# Reading the interface between a minibinder and an ArsC family reductase

The starting design is a helical, 68-residue minibinder, modelled against loops and helices of an ArsC family reductase from Betaproteobacteria.

Target: MAVTVYGIANCDQCRKALAWLREHGIEHRFHDFRVDGLDRRMLERWCSHLPWNSLLNRRGLTWRGLDDAARTQVVDQASAVELMLAHPTLVKRPVIVLDDGLQLGFSAQRLAAALLPAEAR

Starting design: PDYEDEILYFLNERTFREFMRRNNPEEKLREFKKSIEEFERMGVDPELVERFRRMVEEYDRELRRRNQ

A model of the two together, with the target as the first chain:
Amino acid sequence: MAVTVYGIANCDQCRKALAWLREHGIEHRFHDFRVDGLDRRMLERWCSHLPWNSLLNRRGLTWRGLDDAARTQVVDQASAVELMLAHPTLVKRPVIVLDDGLQLGFSAQRLAAALLPAEAR
Amino acid sequence: PDYEDEILYFLNERTFREFMRRNNPEEKLREFKKSIEEFERMGVDPELVERFRRMVEEYDRELRRRNQ
Repeated sequence: MAVTVYGIANCDQCRKALAWLREHGIEHRFHDFRVDGLDRRMLERWCSHLPWNSLLNRRGLTWRGLDDAARTQVVDQASAVELMLAHPTLVKRPVIVLDDGLQLGFSAQRLAAALLPAEAR
Repeated sequence: PDYEDEILYFLNERTFREFMRRNNPEEKLREFKKSIEEFERMGVDPELVERFRRMVEEYDRELRRRNQ
């Protein structure tokens, strides 16, 4: 099964993850939230691996631009998923889906541990 | 940097206007203006920040005309 990187094409960490995968000859696919979409099943799948609050970007421009009512209504997974569906840039990126797990954000060390033989690390 | 992909997202006119139409646009404009000042201090890509500033200022002018 191929590695899938989910995110936004202009995101610096997404670019770094893709470059690392190319450098190491690892077959992969990129899924852009804006172009390829973001749906409830994707978010719910990721929330089965990660707490919903770890997935939600509260430090970016999108969060800052929400009004107080929208921000204060986020209290559980269901409400966080609804807000992320309405505003895909609230999803932290990249989300890197592997055969047997999921990584949030780019780490060359974590990707190498998951994808490369021990002698190559 | 962290903010550039979000700025590019909002530079799409349809996306920006849909975001601004929901709920309180005056509060959103205030927050975006504060963020622009912060981006300038941080040295976020100045061409990108200037494009975003122009979009925000134009919308602010449109909103003020409608409210008068």

All structures and outcomes here are computed predictions, with no measurements behind them. Residues belong to the binder unless marked as the target's.

Phe10, Phe32, Phe39 and Phe52 gather around target Leu61. On helix 1, Asp5 forms a salt bridge with target Arg93, and Glu6 hydrogen-bonds to the backbone of target Leu61 and Thr62. Phe19 on helix 2 lies against target Gly65, Leu66 and His87. Each step is compared with the incumbent, the best design so far.

## Step 1

Problem: Is complex formation favoured or disfavoured by glutamine in place of Phe10 and aspartate in place of Glu38?

Solution: Strongly disfavoured, in the prediction. Phe10 rests on target Leu61 and Thr62, while Glu38 on helix 3 pairs with target Arg64. The variant cannot be placed reliably, but polar glutamine may cover leucine poorly, and the shorter acid may not reach arginine. The start remains the incumbent.

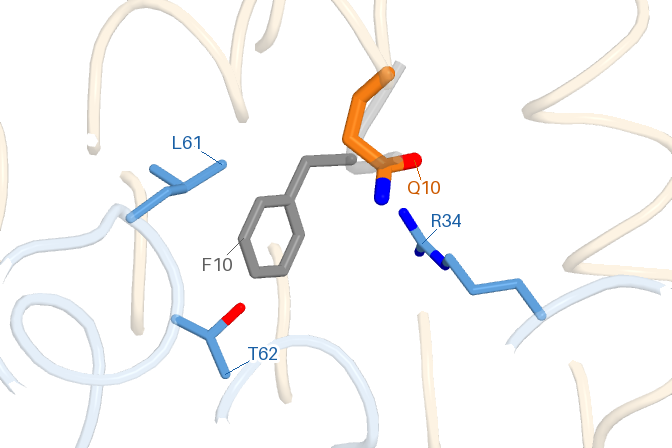
Glutamine (orange) in place of Phe10 (gray), with target Arg34, Leu61 and Thr62 (blue). The close-ups each come from a single predicted structure, whose polar contacts are dashed; only those that persist from model to model count as bonds in the text.

## Step 2

Problem: Should asparagine in place of Asp5, with isoleucine in place of Glu38, be considered a downgrade?

Solution: Yes, a large predicted downgrade. The changes remove the charges that pair with target Arg93 and Arg64. Losing those salt bridges is a plausible cause, though no dependable structure confirms it.

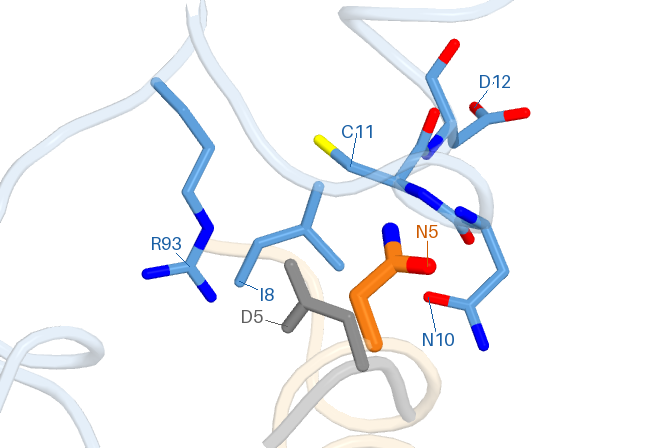
Asparagine in place of Asp5, with target Ile8, Asn10, Cys11 and Arg93.

## Step 3

Problem: Does binding rise with glutamate in place of Arg22 and arginine in place of Glu27?

Solution: Yes, predicted binding rises sharply, and both changes carry forward. Glu27 on helix 3 contacts target Asp67 and the backbone of target Asp68, bringing like charges together. Arg27 instead hydrogen-bonds to the backbone of target Arg64, Gly65 and Leu66, despite nearby target Arg71. A positive hydrogen-bond donor probably suits this acidic stretch better. Position 22 only grazes the target before and after, but its share cannot be separated.

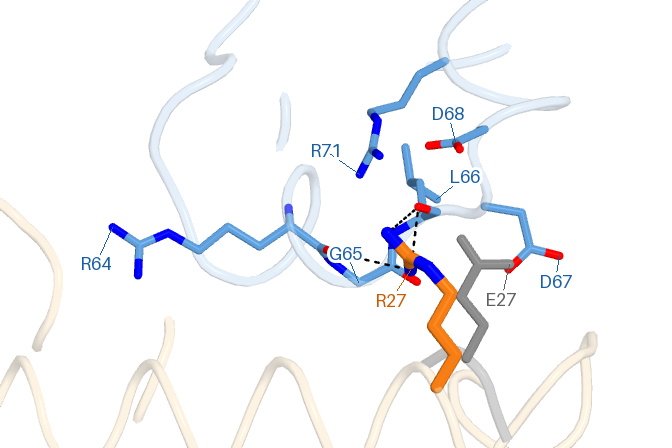
Arginine in place of Glu27, with target Arg64 through Asp68 and Arg71.

## Step 4

Problem: Is binding better with alanine in place of Asp5, aspartate in place of Asn24 and alanine in place of Ser35, or not?

Solution: It is predicted to be worse. Ala5 still touches target Cys11 but loses the salt bridge to target Arg93. Ala35 gives up a hydrogen bond to target Arg64, as does Tyr3, and position 24 loses its faint contact with target Asp67. Any of these losses could contribute.

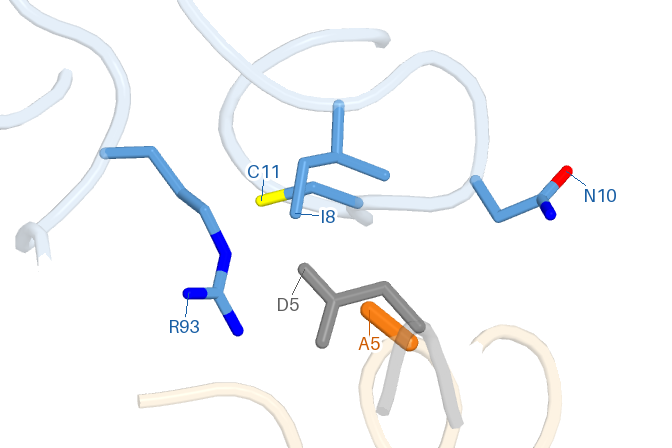
Alanine in place of Asp5, with target Ile8, Asn10, Cys11 and Arg93.

## Step 5

Problem: Do histidine in place of Asp5, alanine in place of Glu22 and tyrosine in place of Phe32 improve complementarity?

Solution: No, modelled binding worsens greatly, and the binder's placement is uncertain. Histidine lacks the negative charge that complements target Arg93, and tyrosine adds a hydroxyl to a ring that meets nonpolar target Leu61. Both seem likelier causes than removing Glu22, which only brushes target His87.

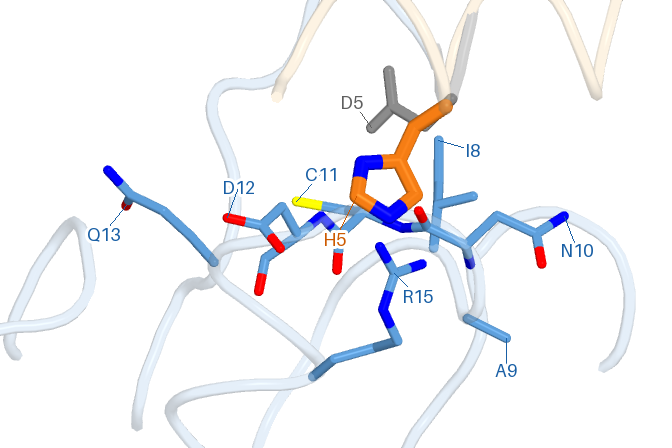
Histidine in place of Asp5, overlaid on the earlier pose, with target Ile8 through Gln13.

## Step 6

Problem: Can serine in place of Glu6, phenylalanine in place of Tyr9 and alanine in place of Glu22 be regarded as beneficial?

Solution: No, they are predicted to be highly detrimental. Ser6 keeps the backbone hydrogen bond to target Leu61 but loses Glu6's bonds to target Thr62, probably for lack of reach. Phe9 retains packing on target Arg34 and Thr89 and adds target Ile8, while Ala22 makes no lasting contact. Asp5 also loses its salt bridge.

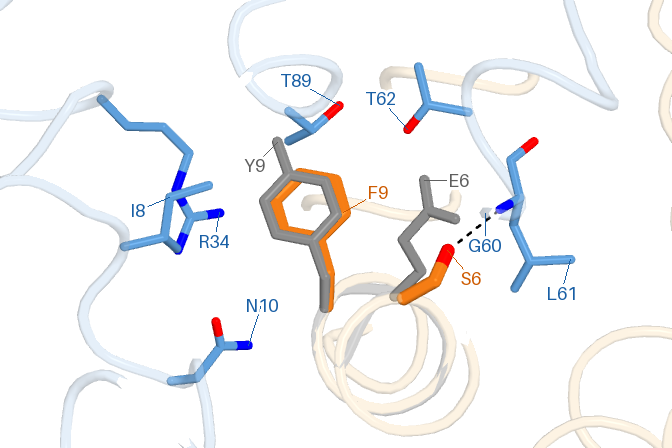
Serine in place of Glu6 and phenylalanine in place of Tyr9, old binder overlaid, with target Arg34, Leu61 and Thr62.

## Step 7

Problem: Is complex formation favoured by tyrosine in place of both Phe10 and Phe19, with isoleucine in place of Phe52?

Solution: It is computed to be disfavoured. Tyr10 trades packing on target Thr62 for a hydrogen bond, and Tyr19 adds bonds to the backbone of target Thr62 and Leu66. On helix 4, however, Ile52 loses Phe52's contact with target Leu61. New hydrogen bonds may not repay lost packing and the cost of taking hydroxyls out of water.

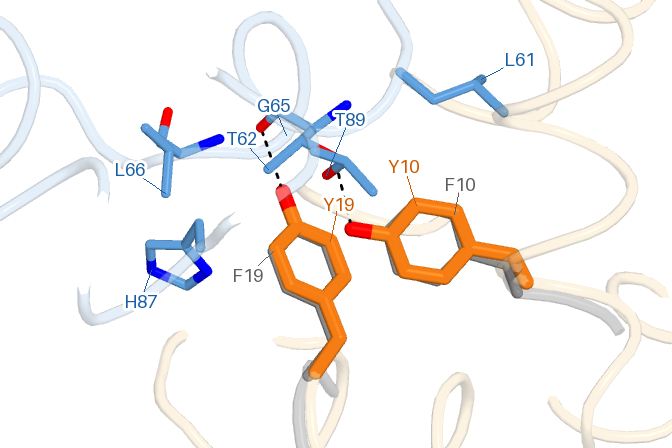
Tyrosine in place of Phe10 and Phe19, with target Leu61, Thr62, Leu66 and His87.

## Step 8

Problem: Is the variant with histidine in place of Asn24 and methionine in place of Phe32 a downgrade?

Solution: Yes, a severe one by prediction. Asn24, in a loop, only skims target Asp67, whereas Phe32 on helix 3 presses against target Leu61. Flexible methionine may replace that ring poorly, but without a trustworthy pose the cause stays open.

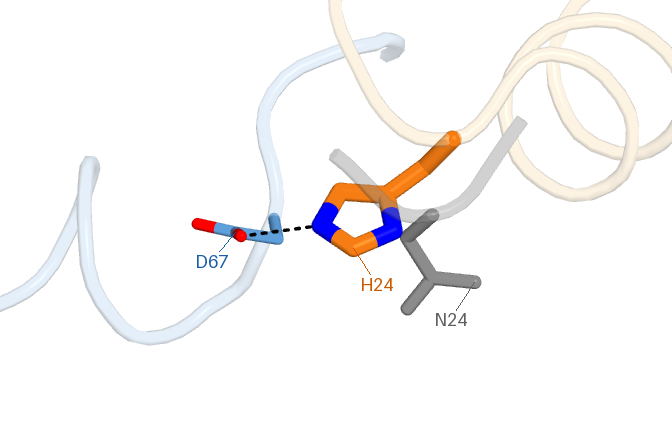
Histidine in place of Asn24, with target Asp67.

## Step 9

Problem: Does binding rise with tyrosine in place of Glu6 and serine in place of Lys28?

Solution: No, expected binding falls steeply, and no convincing complex emerges. A bulky ring is unlikely to reproduce Glu6's hydrogen bonds to target Leu61 and Thr62. Serine may also forfeit Lys28's packing on target Gly65.

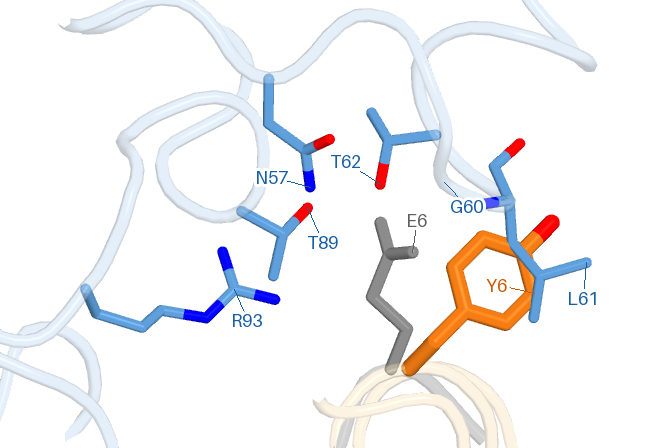
Tyrosine in place of Glu6, overlaid on the earlier pose, with target Gly60, Leu61 and Thr62.

## Step 10

Problem: Is binding better with leucine in place of Glu6, threonine in place of Tyr9 and histidine in place of Phe19, or not?

Solution: It is predicted to be much worse. The new contacts cannot be read reliably, but leucine's side chain cannot hydrogen-bond as Glu6 does. Threonine offers less surface to target Arg34 and Thr89, and histidine makes the ring beside target Thr62, Gly65 and His87 more polar.

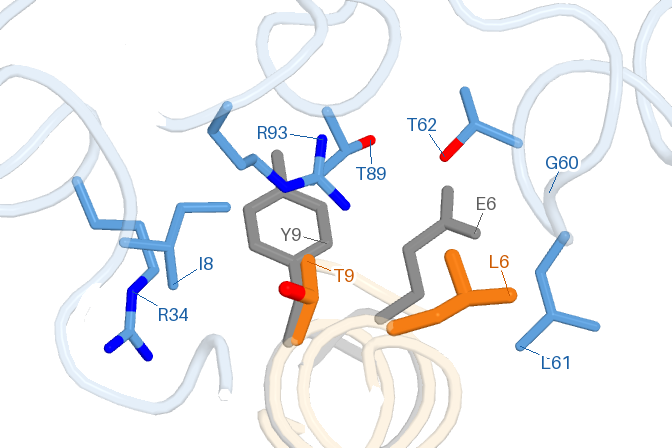
Leucine in place of Glu6 and threonine in place of Tyr9, overlaid on the earlier pose, with target Arg34, Leu61 and Thr89.

## Step 11

Problem: Do asparagine in place of Asp5 and tryptophan in place of Phe10 improve complementarity?

Solution: No, computed binding worsens greatly, leaving the pose unresolved. Asparagine cannot keep the salt bridge to target Arg93, and tryptophan may be too large for Phe10's space against target Leu61 and Thr62.

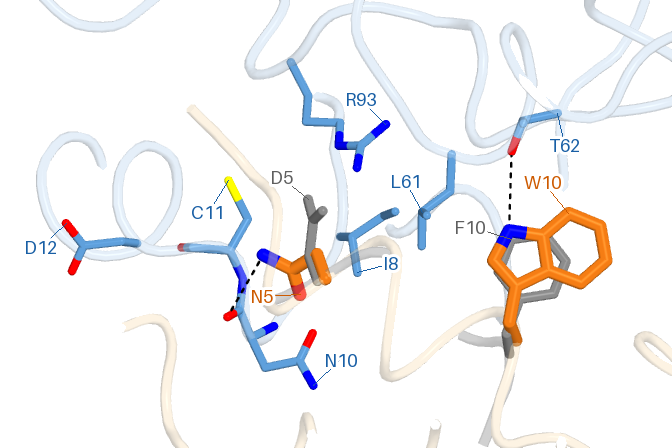
Asparagine in place of Asp5 and tryptophan in place of Phe10, with target Cys11, Leu61, Thr62 and Arg93.

## Step 12

Problem: Can tyrosine in place of Phe32 and asparagine in place of Phe52 be regarded as beneficial?

Solution: No, they are very detrimental in the prediction. Both original rings contact target Leu61, and both replacements are more polar. They may disturb that hydrophobic cluster or the binder's own fold, though the model is too uncertain to say.

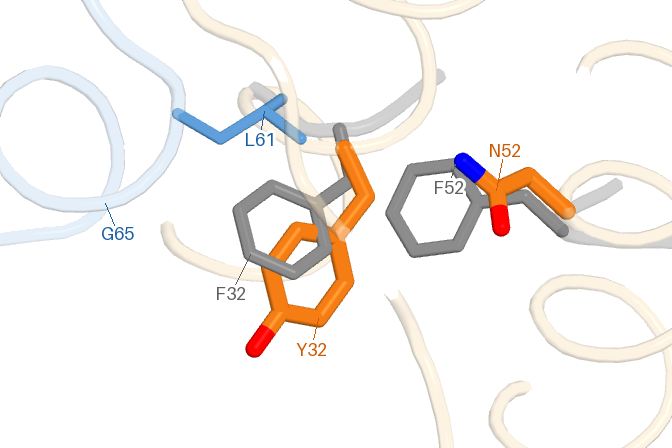
Tyrosine in place of Phe32 and asparagine in place of Phe52, overlaid on the earlier pose, with target Leu61 and Gly65.

## Step 13

Problem: Is complex formation favoured or disfavoured by leucine in place of Ile7 and methionine in place of Ser35?

Solution: Disfavoured, as modelled. Leu7 meets target Leu61 more fully than Ile7, Met35 lies against target Gly60, Leu61 and Arg64, and Glu31 gains a salt bridge to that arginine. The arginine's lost hydrogen bonds to Ser35 and Tyr3 do not clearly explain the result; methionine's bulk is another possibility.

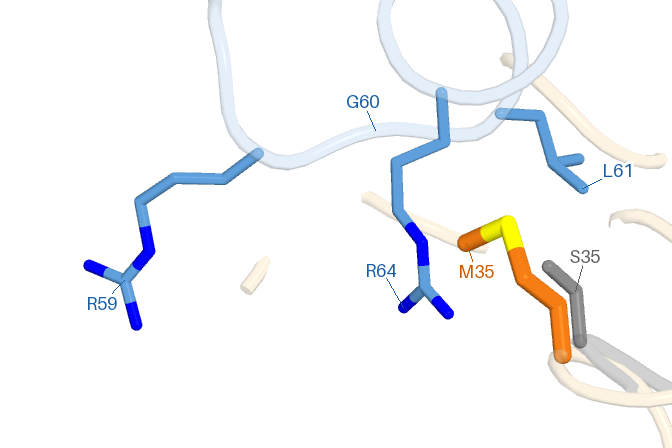
Methionine in place of Ser35, with target Arg59, Gly60, Leu61 and Arg64.

## Step 14

Problem: Should glutamate in place of Asp5, with methionine in place of Ser35, count as a downgrade?

Solution: Yes, a predicted downgrade. Glu5 keeps the salt bridge to target Arg93 and adds packing on target Ile8 and Asn10. Met35 again swaps serine's hydrogen bond for packing. Its presence here and in step 13 casts suspicion on methionine, although neither variant isolates it.

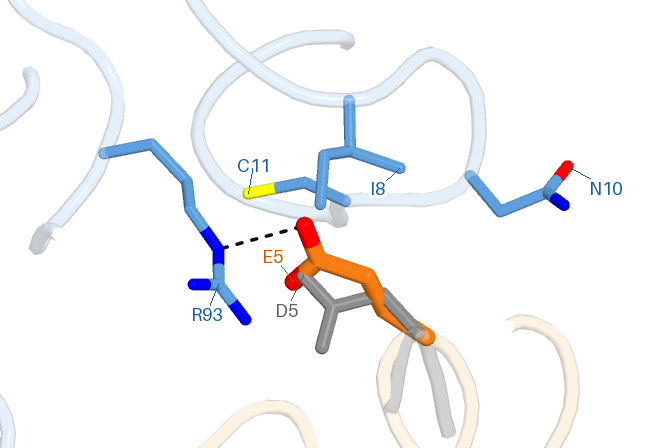
Glutamate in place of Asp5, with target Ile8, Asn10, Cys11 and Arg93.

## Step 15

Problem: Does binding rise with tyrosine in place of Phe10 and arginine in place of Phe52?

Solution: No, predicted binding falls a long way. Both positions lose their packing on target Leu61: Tyr10 merely brushes target Ala86, His87 and Pro88, and Arg52 finds no steady partner on the target. This again suggests that the leucine needs nonpolar surroundings.

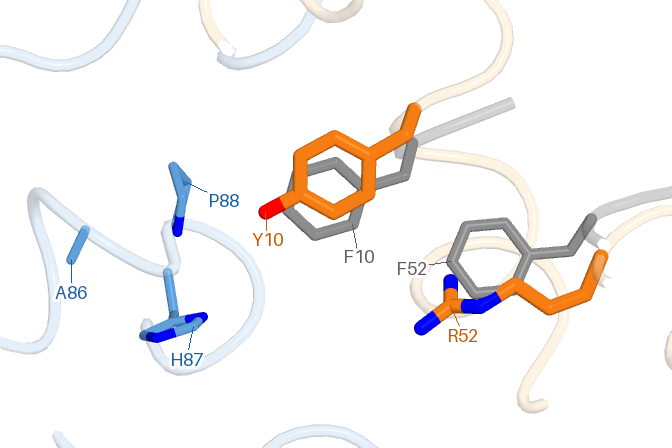
Tyrosine in place of Phe10 and arginine in place of Phe52, old binder overlaid, with target Ala86, His87 and Pro88.

## Step 16

Problem: Is binding better with glutamate in place of Leu8, threonine in place of Lys28 and alanine in place of Ser35, or not?

Solution: Much better, by prediction, and all three changes carry forward. Glu8 hydrogen-bonds to target Asn10, where leucine only packs. Thr28 keeps the contact with target Gly65 and adds a hydrogen bond to its backbone, while Arg27 loses its own bond there. Ala35 and Tyr3 give up bonds to target Arg64, as in step 4, so those appear dispensable. Better polar matching may explain the gain, but the credit is shared.

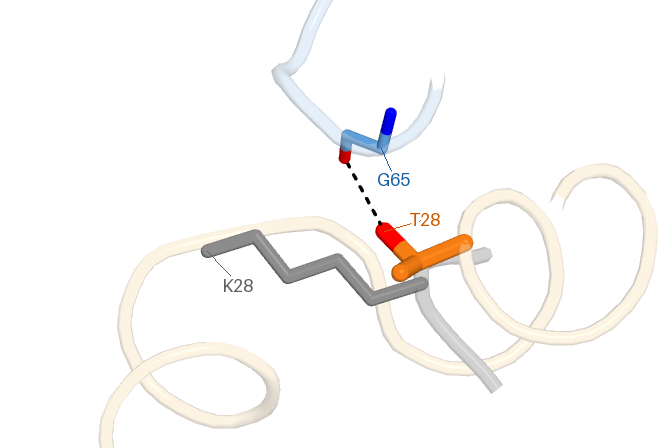
Threonine in place of Lys28, with target Gly65.

## Step 17

Problem: Do glutamine in place of Asp5 and phenylalanine in place of Ile7 improve complementarity?

Solution: No, modelled binding worsens sharply. Gln5 loses the salt bridge to target Arg93 and the packing on target Ile8, Asn10 and Cys11. Phe7 makes fuller contact with target Leu61, but Glu6 lets go of that residue, suggesting that helix 1 has shifted.

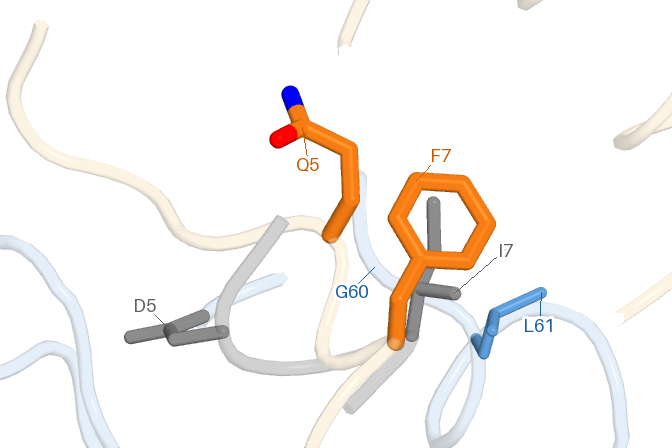
Glutamine in place of Asp5 and phenylalanine in place of Ile7, old binder overlaid, with target Gly60 and Leu61.

## Step 18

Problem: Can leucine in place of Thr28 and asparagine in place of Ala35 be regarded as beneficial?

Solution: No, they are expected to be strongly detrimental. Leu28 touches target Gly65 without threonine's hydrogen bond. Asn35 packs against target Leu61 and, along with Tyr3, bonds to target Arg64, which loses its salt bridge with Glu31 and its backbone bond with Arg27. The rearranged network may be a poorer one.

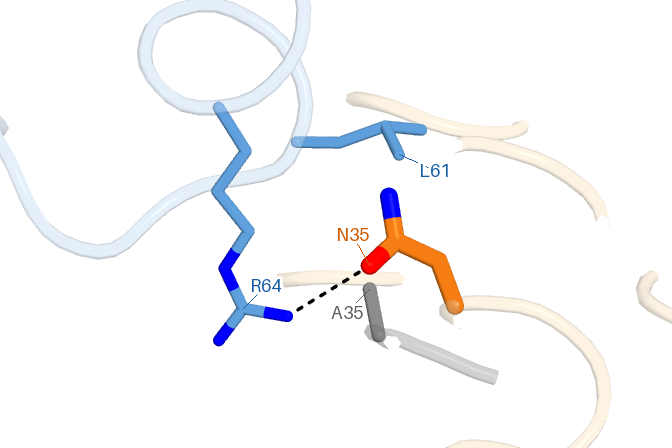
Asparagine in place of Ala35, with target Leu61 and Arg64.

## What this target wants from a binder

The best design comes from step 16 and is predicted to bind far better than the start, with a confidently modelled interface. It carries Glu8, Glu22, Arg27, Thr28 and Ala35.

Final design: PDYEDEIEYFLNERTFREFMRENNPERTLREFKKAIEEFERMGVDPELVERFRRMVEEYDRELRRRNQ

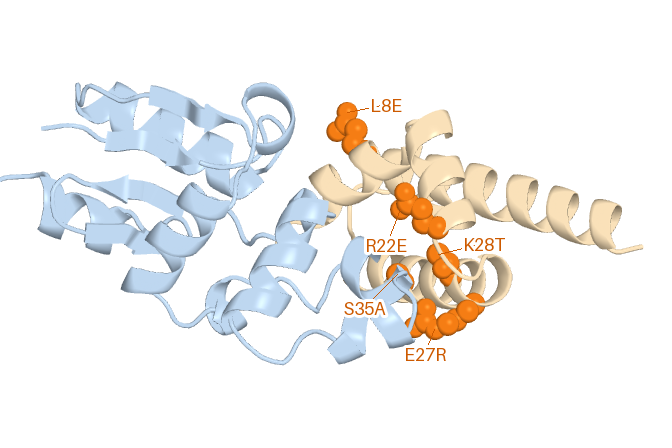
The final complex, with the target pale blue, the binder pale orange and side chains that differ from the start as orange spheres.

Every step combines changes, so preferences at single positions are inferences. The predictions favour a nonpolar cluster of Phe10, Phe32, Phe39 and Phe52 around target Leu61, flanked by Tyr9 on target Arg34 and Thr89 and by Phe19 on target Gly65 and His87.

On helix 1 they favour acids: Asp5 for target Arg93, Glu6 for the backbone of target Leu61 and Thr62, and Glu8 for target Asn10. On helix 3 they favour the hydrogen-bond donors Arg27 and Thr28 along the backbone of target Arg64 to Leu66. Arg27 also pairs with target Asp68, while Glu31 and Glu38 pair with target Arg64, beside a small residue at position 35.

The predictions argue against removing the acid at position 5 or 6, placing one at 27, enlarging position 35, or making the phenylalanine cluster smaller or more polar, even when the variant gains contacts elsewhere.